User: The target is a cystatin domain-containing protein from spiders (Araneae).

Target sequence: MPGATGEVKEPDENIHQITKQVKNEVQSKTGLLFDEFEPVKYRSQLVNGTNYFIKVKLAPTQHLHLKVHKSVHSRVQENFGGDVILSAFQLNKKLDDELEYFQ

Starting nanobody sequence: QWQLVESGGGLVQAGGSLRLSCTASGFTISDEFPAWYRQTAGNEREWVAFITSAGDTNYAKSVKGRFTISRDNAKNTVYLQMNSLKPEDTAVYYCATLPQVMKPGSSVHWGQGTPVTVSS

Computed backbone of the complex, before any changes:
Amino acid sequence: MPGATGEVKEPDENIHQITKQVKNEVQSKTGLLFDEFEPVKYRSQLVNGTNYFIKVKLAPTQHLHLKVHKSVHSRVQENFGGDVILSAFQLNKKLDDELEYFQ
Amino acid sequence: QWQLVESGGGLVQAGGSLRLSCTASGFTISDEFPAWYRQTAGNEREWVAFITSAGDTNYAKSVKGRFTISRDNAKNTVYLQMNSLKPEDTAVYYCATLPQVMKPGSSVHWGQGTPVTVSS
Repeated sequence: MPGATGEVKEPDENIHQITKQVKNEVQSKTGLLFDEFEPVKYRSQLVNGTNYFIKVKLAPTQHLHLKVHKSVHSRVQENFGGDVILSAFQLNKKLDDELEYFQ
Repeated sequence: QWQLVESGGGLVQAGGSLRLSCTASGFTISDEFPAWYRQTAGNEREWVAFITSAGDTNYAKSVKGRFTISRDNAKNTVYLQMNSLKPEDTAVYYCATLPQVMKPGSSVHWGQGTPVTVSS
């Protein structure tokens, strides 16, 4: 096997910021309010930009997985919040569920 | 056909209790993400409670300690036990399930709603 890009990693400051940016959209699309919404693991996939797959803790036994696209930066296009797009998310995940690539 | 049917709503005095039920047909409710919502007159629908596949419960701050969500998988049913009811709990209560994967075009499955009126 090749040394894979996209190994599962601990969240860094970038992942915390991305998770914070999309929390409100997850709440809006589901109508749920989360007291806790903390990233615990992530992996990335190089595309035109980067797809981030982020495991988020909602409760001791309840998680969700986010798919977030972060585009190549361009100050000429949009200037705030526009380079991060919530592409999809999976509800009803467990801590030990594999953080898979998904569409 | 996929359906969610709520029952148990009605008129109750402040301080009283009601138990709402939501029975799914055409699908297994524990394979989805079940929740209760409510809508007060003139407002958007708001979240009340949800229950995870592991049985962990989560509540809106306004109902925590007074309401209890539970489920009976054998009956394909989710419940909302509402105690110490207040006039501000007056609303139409909706059962809902969310698909496991949410993307553009995904939709929440809604019940018809069951009205609850709490008189002072």

Expert: All structures and outcomes here are computed predictions, and none has been confirmed by experiment.

User: With each chain numbered sequentially, what happens if the nanobody takes Ala54 to Leu, Asp56 to His and Leu98 to Tyr?

Expert: This variant is predicted to bind far worse than the start. Originally, Ala54 in CDR2 grazes target Lys94, Asp56 hydrogen-bonds to target Thr61, and Leu98 in CDR3 rests against target Thr30 and Leu91. The variant cannot be placed reliably on the target, so its contacts are unknown and no single mutation can be blamed.

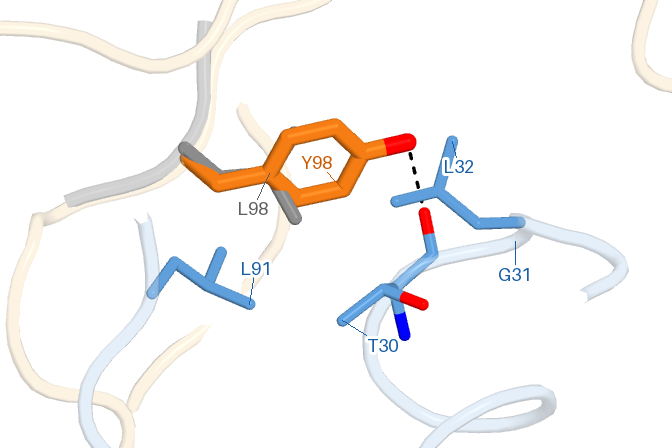
Leu98 to Tyr near target Thr30, Gly31, Leu32 and Leu91, with the old side chain gray, the new one orange and target residues blue. Dashes in these pictures mark polar contacts in a single prediction; the text counts only contacts that most of the models share.

User: What about Val108 to Ile, in CDR3?

Expert: It is expected to be a stronger binder and becomes the best design so far. Valine only brushes target Lys29, whereas isoleucine settles against Thr30 on the same target helix. The extra carbon probably supplies useful reach, even though framework Trp47 loses its contact with target Gly31.

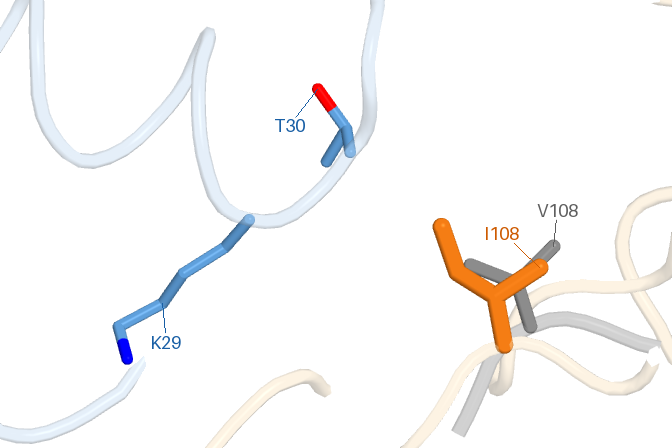
Val108 to Ile beside target Lys29 and Thr30.

User: Keeping Ile108, what do Asp56 to Leu, Pro99 to Ile and Val101 to Ile do?

Expert: Predicted binding is far worse. In the best design so far, Asp56 and Pro99 lightly touch target Gln62 and Leu91 respectively, while Val101 leans on target Gln90. No dependable complex emerges for the variant. Losing proline might loosen CDR3, but that effect is not isolated.

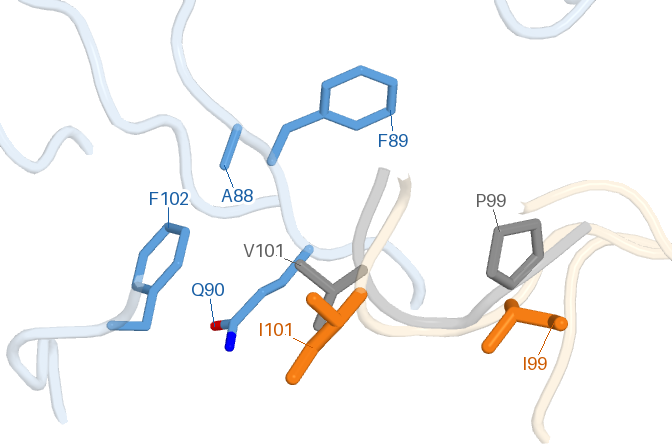
Val101 to Ile and Pro99 to Ile, with target Ala88, Phe89 and Gln90.

User: And Phe33 to Tyr, Asp56 to Glu and Val101 to Phe?

Expert: That combination is expected to be a much weaker binder. Beforehand, Phe33 in CDR1 lies against target Leu91 and Asn92, Asp56 skims target Gln62, and Val101 meets target Gln90. All three side chains grow, so crowding is possible, but the variant's placement is too uncertain to show it.

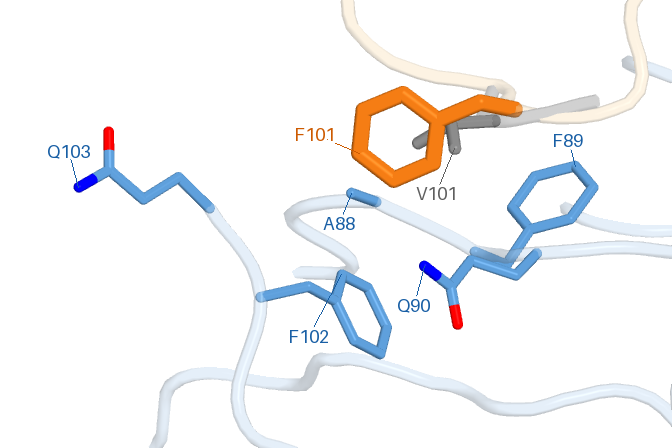
Val101 to Phe near target Ala88, Phe89 and Gln90.

User: How do Ala54 to Gln, Val101 to Ile and Met102 to Asn fare?

Expert: The variant is predicted to bind far worse, with no trustworthy bound arrangement. Ala54 and Val101 originally sit by target Lys94 and Gln90. Met102 lies against target Lys29 and Phe89 and forms a backbone-to-backbone hydrogen bond with that phenylalanine. Short, polar asparagine may suit this spot poorly, though the other mutations could contribute.

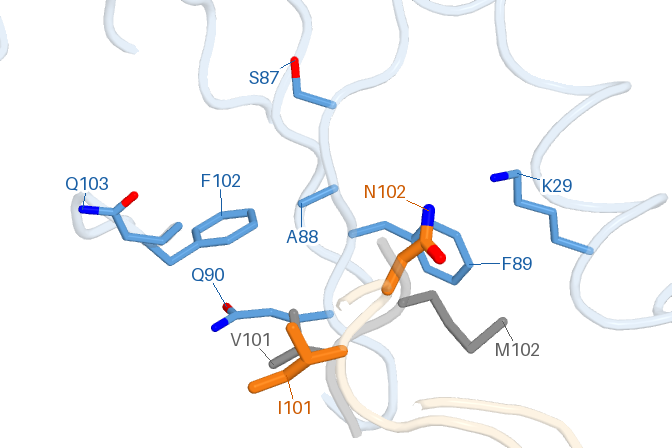
Met102 to Asn and Val101 to Ile, with target Lys29, Phe89 and Gln90.

User: What follows from Ser53 to Gly, Ala54 to Gly and Leu98 to Lys?

Expert: A much weaker binder is expected. The mutations remove the serine that hydrogen-bonds to target Asn92, the alanine near target Lys94, and the leucine against target Thr30 and Leu91. The new contacts cannot be determined. Paired glycines may make CDR2 too flexible, and lysine may bring charge into a largely nonpolar contact.

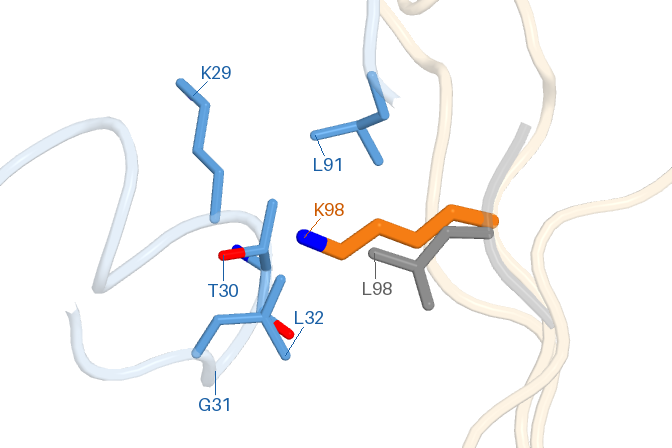
Leu98 to Lys, overlaid on the earlier design's pose, with target Thr30, Leu32 and Leu91.

User: What about Phe33 to Trp with Gln100 to Arg?

Expert: This pair is predicted to bind worse. Trp33 keeps phenylalanine's contacts with target Leu91 and Asn92 and adds target Leu32 and Leu58, while binder Leu98 also reaches target Leu32. Arg100 preserves the main-chain hydrogen bond with target Leu91. The contacts do not explain the decline.

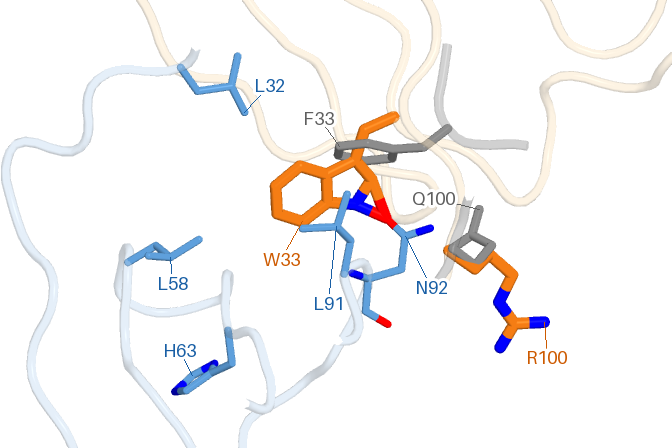
Phe33 to Trp and Gln100 to Arg among target Leu32, Leu58, Leu91 and Asn92.

User: And Phe50 to Tyr with Gly105 to Ser?

Expert: This variant is expected to be a much stronger binder, and both mutations join Ile108 in the best design so far. In CDR2, Tyr50 keeps the ring against target Leu32 and Gln62 and adds a hydrogen bond to that glutamine. Position 105 has no lasting target contact before or after. Elsewhere, the backbone of Pro104 gains a hydrogen bond to target Lys29, while Val101 and Lys103 stop resting on target Gln90 and Ala88. The tyrosine hydroxyl is a plausible cause, but Ser105 could also help by reshaping CDR3.

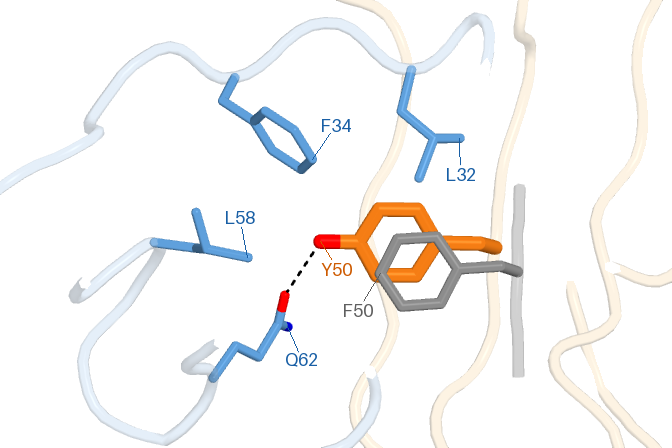
Phe50 to Tyr with target Leu32, Phe34, Leu58 and Gln62.

User: What does Thr52 to Ser do?

Expert: It is predicted to bind worse. Threonine in CDR2 sits against target Gln62, whereas serine loses that contact and only grazes target Asn92. Both carry a hydroxyl, which suggests that threonine's methyl group helps the fit.

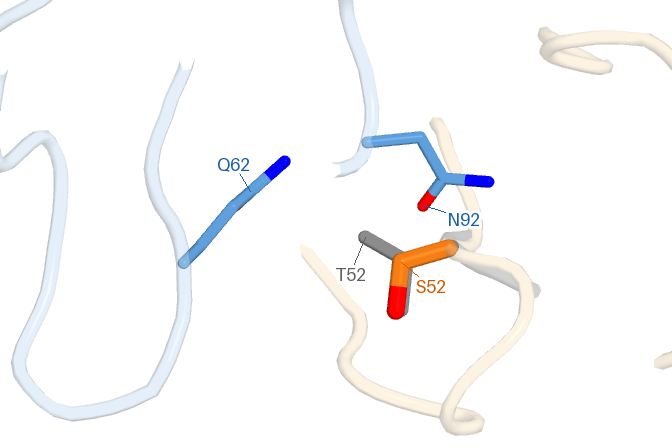
Thr52 to Ser near target Gln62 and Asn92.

User: How about Asn58 to Asp, Leu98 to Tyr and Met102 to Glu?

Expert: Binding is predicted to be far worse, and the variant has no reliable position on the target. Asn58 originally just brushes target Gln62, but Leu98 and Met102 together cover target Lys29, Thr30, Phe89 and Leu91. A bulky ring and a charge may disrupt that packing, even with a target lysine nearby.

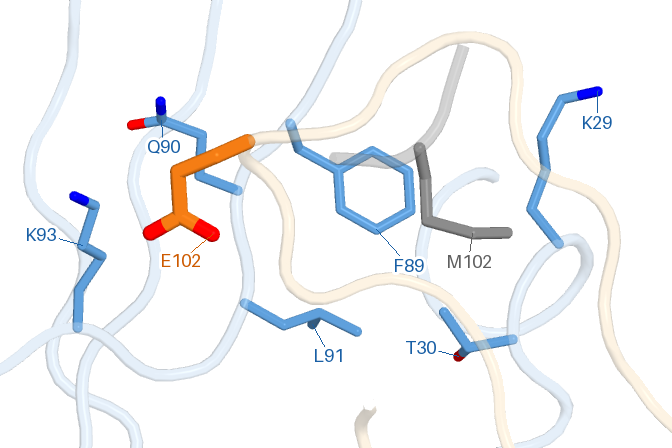
Met102 to Glu, overlaid on the earlier design's pose, with target Lys29, Phe89 and Leu91.

User: And Leu98 to Glu alone?

Expert: This is expected to be a much weaker binder. Leucine bridges target Thr30 and Leu91, and with glutamate no credible complex is predicted. Here the loss traces to one mutation, probably because burying a carboxylate strips away its water without offering a compensating partner.

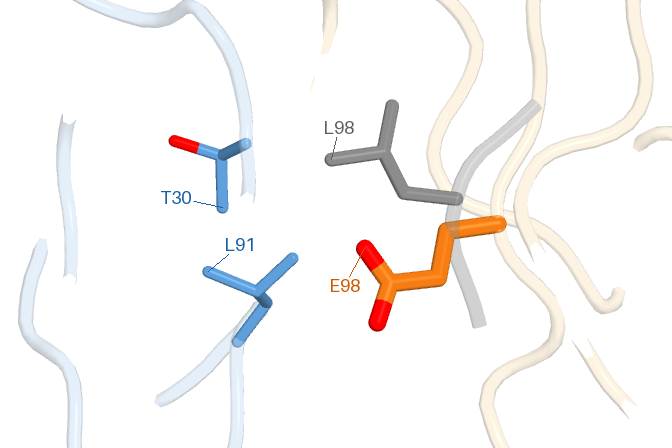
Leu98 to Glu, overlaid on the earlier design's pose, with target Thr30 and Leu91.

User: What happens with Tyr50 to Thr, Ser53 to His and Lys103 to Leu?

Expert: The variant is predicted to bind far worse. Thr50 only skims target Leu32 and Gln62, losing tyrosine's packing and hydrogen bond. His53 lacks serine's backbone hydrogen bond to target Asn92, and Leu103 trades lysine's bond to the backbone of target Gln103 for glancing contacts. Binder Phe33 also loses its hold on target Leu32. These losses cannot be weighed separately.

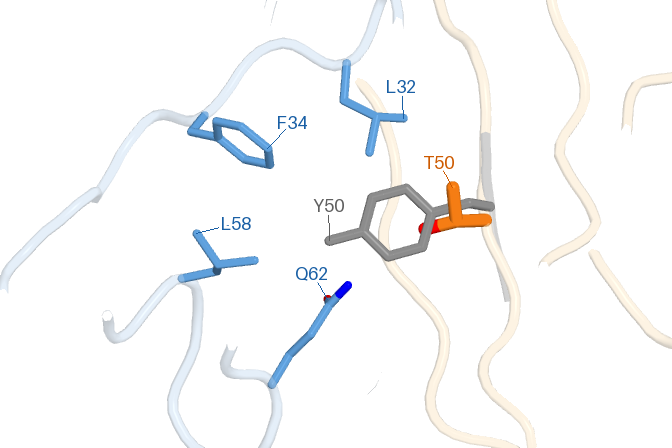
Tyr50 to Thr with target Leu32, Phe34, Leu58 and Gln62.

User: What if Tyr50 to Thr comes with Thr57 to Ile instead?

Expert: Again, a much weaker binder is expected. Thr50 still meets target Leu32 but loses target Gln62, and neither residue at 57 makes a persistent contact. Binder Phe33 loses target Asn92. New hydrogen bonds from Ser53 to target Asn92 and Asn58 to target Gln62, plus Val101 against target Gln90, apparently cannot replace the tyrosine.

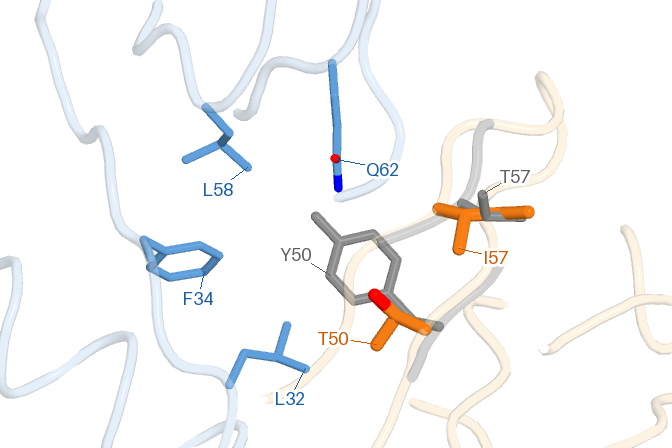
Tyr50 to Thr and Thr57 to Ile, with target Leu32 and Gln62.

User: What comes of Thr52 to Asn with Lys103 to Gln?

Expert: The result is expected to be a weaker binder. Asn52 keeps threonine's contact with target Gln62 and adds a hydrogen bond, but binder Tyr50 loses its own bond to that residue. The new glutamine in CDR3 bonds to the backbone of target Gln103, just as lysine does. Asparagine may compete with tyrosine for one partner, although losing lysine's charge could also matter.

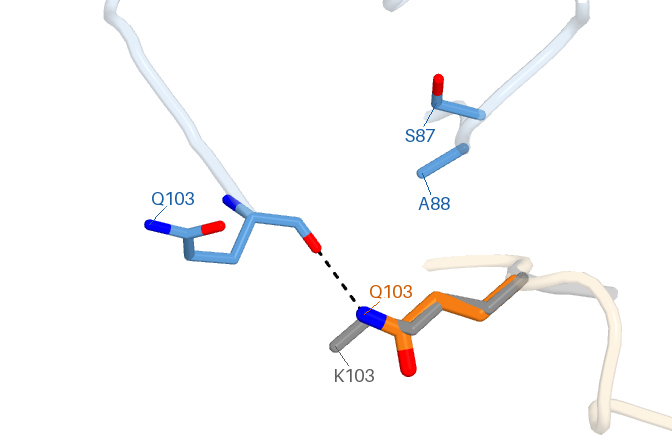
Binder Lys103 to Gln near target Ser87, Ala88 and Gln103.

User: How about Phe33 to Gln, Ser53 to Gln and Met102 to Asn?

Expert: Far worse binding is predicted, and the complex is too uncertain to read. Before these mutations, Phe33 covers target Leu32, Leu91 and Asn92, the Ser53 backbone bonds to target Asn92, and Met102 rests on target Lys29 and Phe89. Replacing two hydrophobic side chains with amides plausibly costs much of that packing.

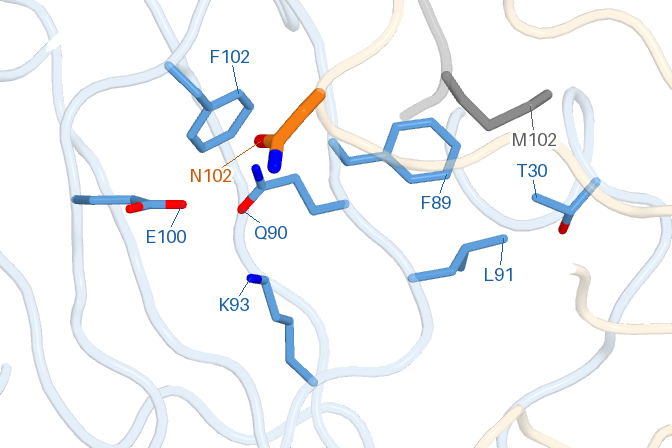
Met102 to Asn, overlaid on the earlier design's pose, with target Thr30, Phe89 and Leu91.

User: And Tyr50 to Leu with Thr57 to Val?

Expert: This pair is also predicted to bind far worse. Leu50 holds neither target Leu32 nor Gln62, and position 57 stays unengaged. Binder Phe33, Trp47 and Thr52 lose their contacts with target Leu32, Leu33 and Gln62 respectively. Hydrophobicity alone seems insufficient at 50, where an aromatic ring may support the neighboring contacts.

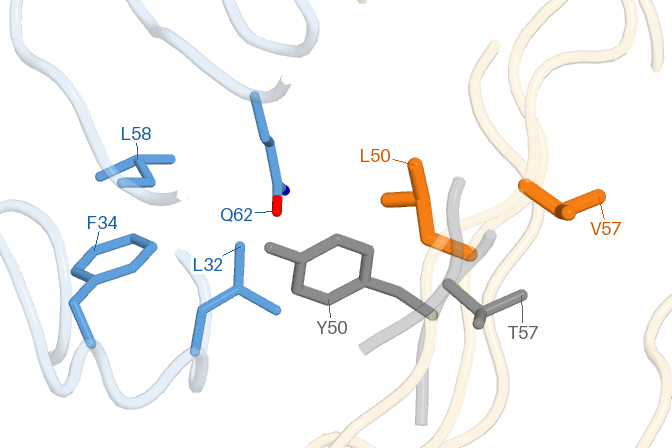
Tyr50 to Leu and Thr57 to Val, with target Leu32 and Gln62.

User: What do Ser53 to His, Val101 to Asn and Met102 to Ile do?

Expert: The variant is predicted to bind better, so all three enter the best design so far. His53 keeps the backbone hydrogen bond to target Asn92 and now also lies against it. Where valine only grazes target Phe89 and Gln90, Asn101 hydrogen-bonds to the glutamine. Ile102 retains methionine's contacts and adds target Leu91, while binder Gln100 gains a hydrogen bond to target Asn92. Polar pairing and nonpolar packing may both help, but no mutation can take the credit alone.

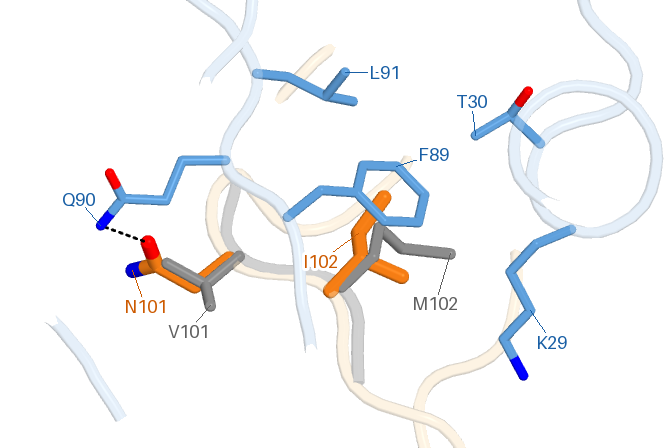
Met102 to Ile and Val101 to Asn, with target Lys29, Phe89, Gln90 and Leu91.

User: What about His53 to Asn?

Expert: It is predicted to bind about equally well, so His53 stays. Both residues rest on target Asn92 and bond to it through their backbone, suggesting that the histidine ring is not essential.

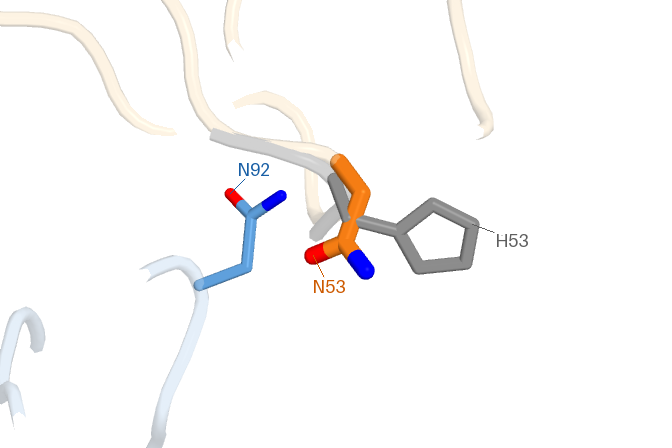
His53 to Asn beside target Asn92.

User: Which design is best overall, and what does this target want from a binder?

Expert: The best design carries Tyr50, His53, Asn101, Ile102, Ser105 and Ile108, and is expected to be a much stronger binder than the start, with a confidently predicted interface.

Its sequence is: QWQLVESGGGLVQAGGSLRLSCTASGFTISDEFPAWYRQTAGNEREWVAYITHAGDTNYAKSVKGRFTISRDNAKNTVYLQMNSLKPEDTAVYYCATLPQNIKPSSSIHWGQGTPVTVSS

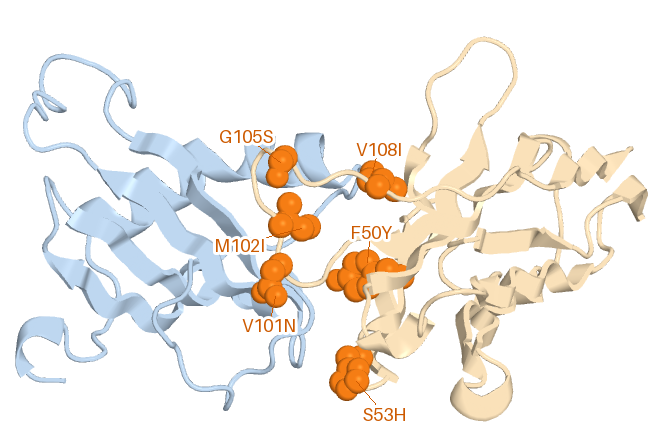
The whole final complex, with the target pale blue, the binder pale orange and side chains that differ from the start as orange spheres.

The predictions favor a nonpolar core, with Phe33 over target Leu32 and Leu91, and aliphatic side chains at 98, 102 and 108 covering target Lys29, Thr30, Phe89 and Leu91. Framework Tyr37 and Trp47 meet the target from Thr30 to Leu33. Tyrosine is favored at 50, offering a ring to target Leu32 and a hydrogen bond to target Gln62, with Thr52 alongside. The backbone at 100 and 102 pairs with target Leu91 and Phe89, while polar residues at 53 and 101 engage target Asn92 and Gln90.

The predictions argue against glutamate at 98 and serine at 52. Less certainly, because those mutations come in combinations, they also disfavor lysine or tyrosine at 98, polar residues at 102, replacing Phe33, and losing the ring at 50.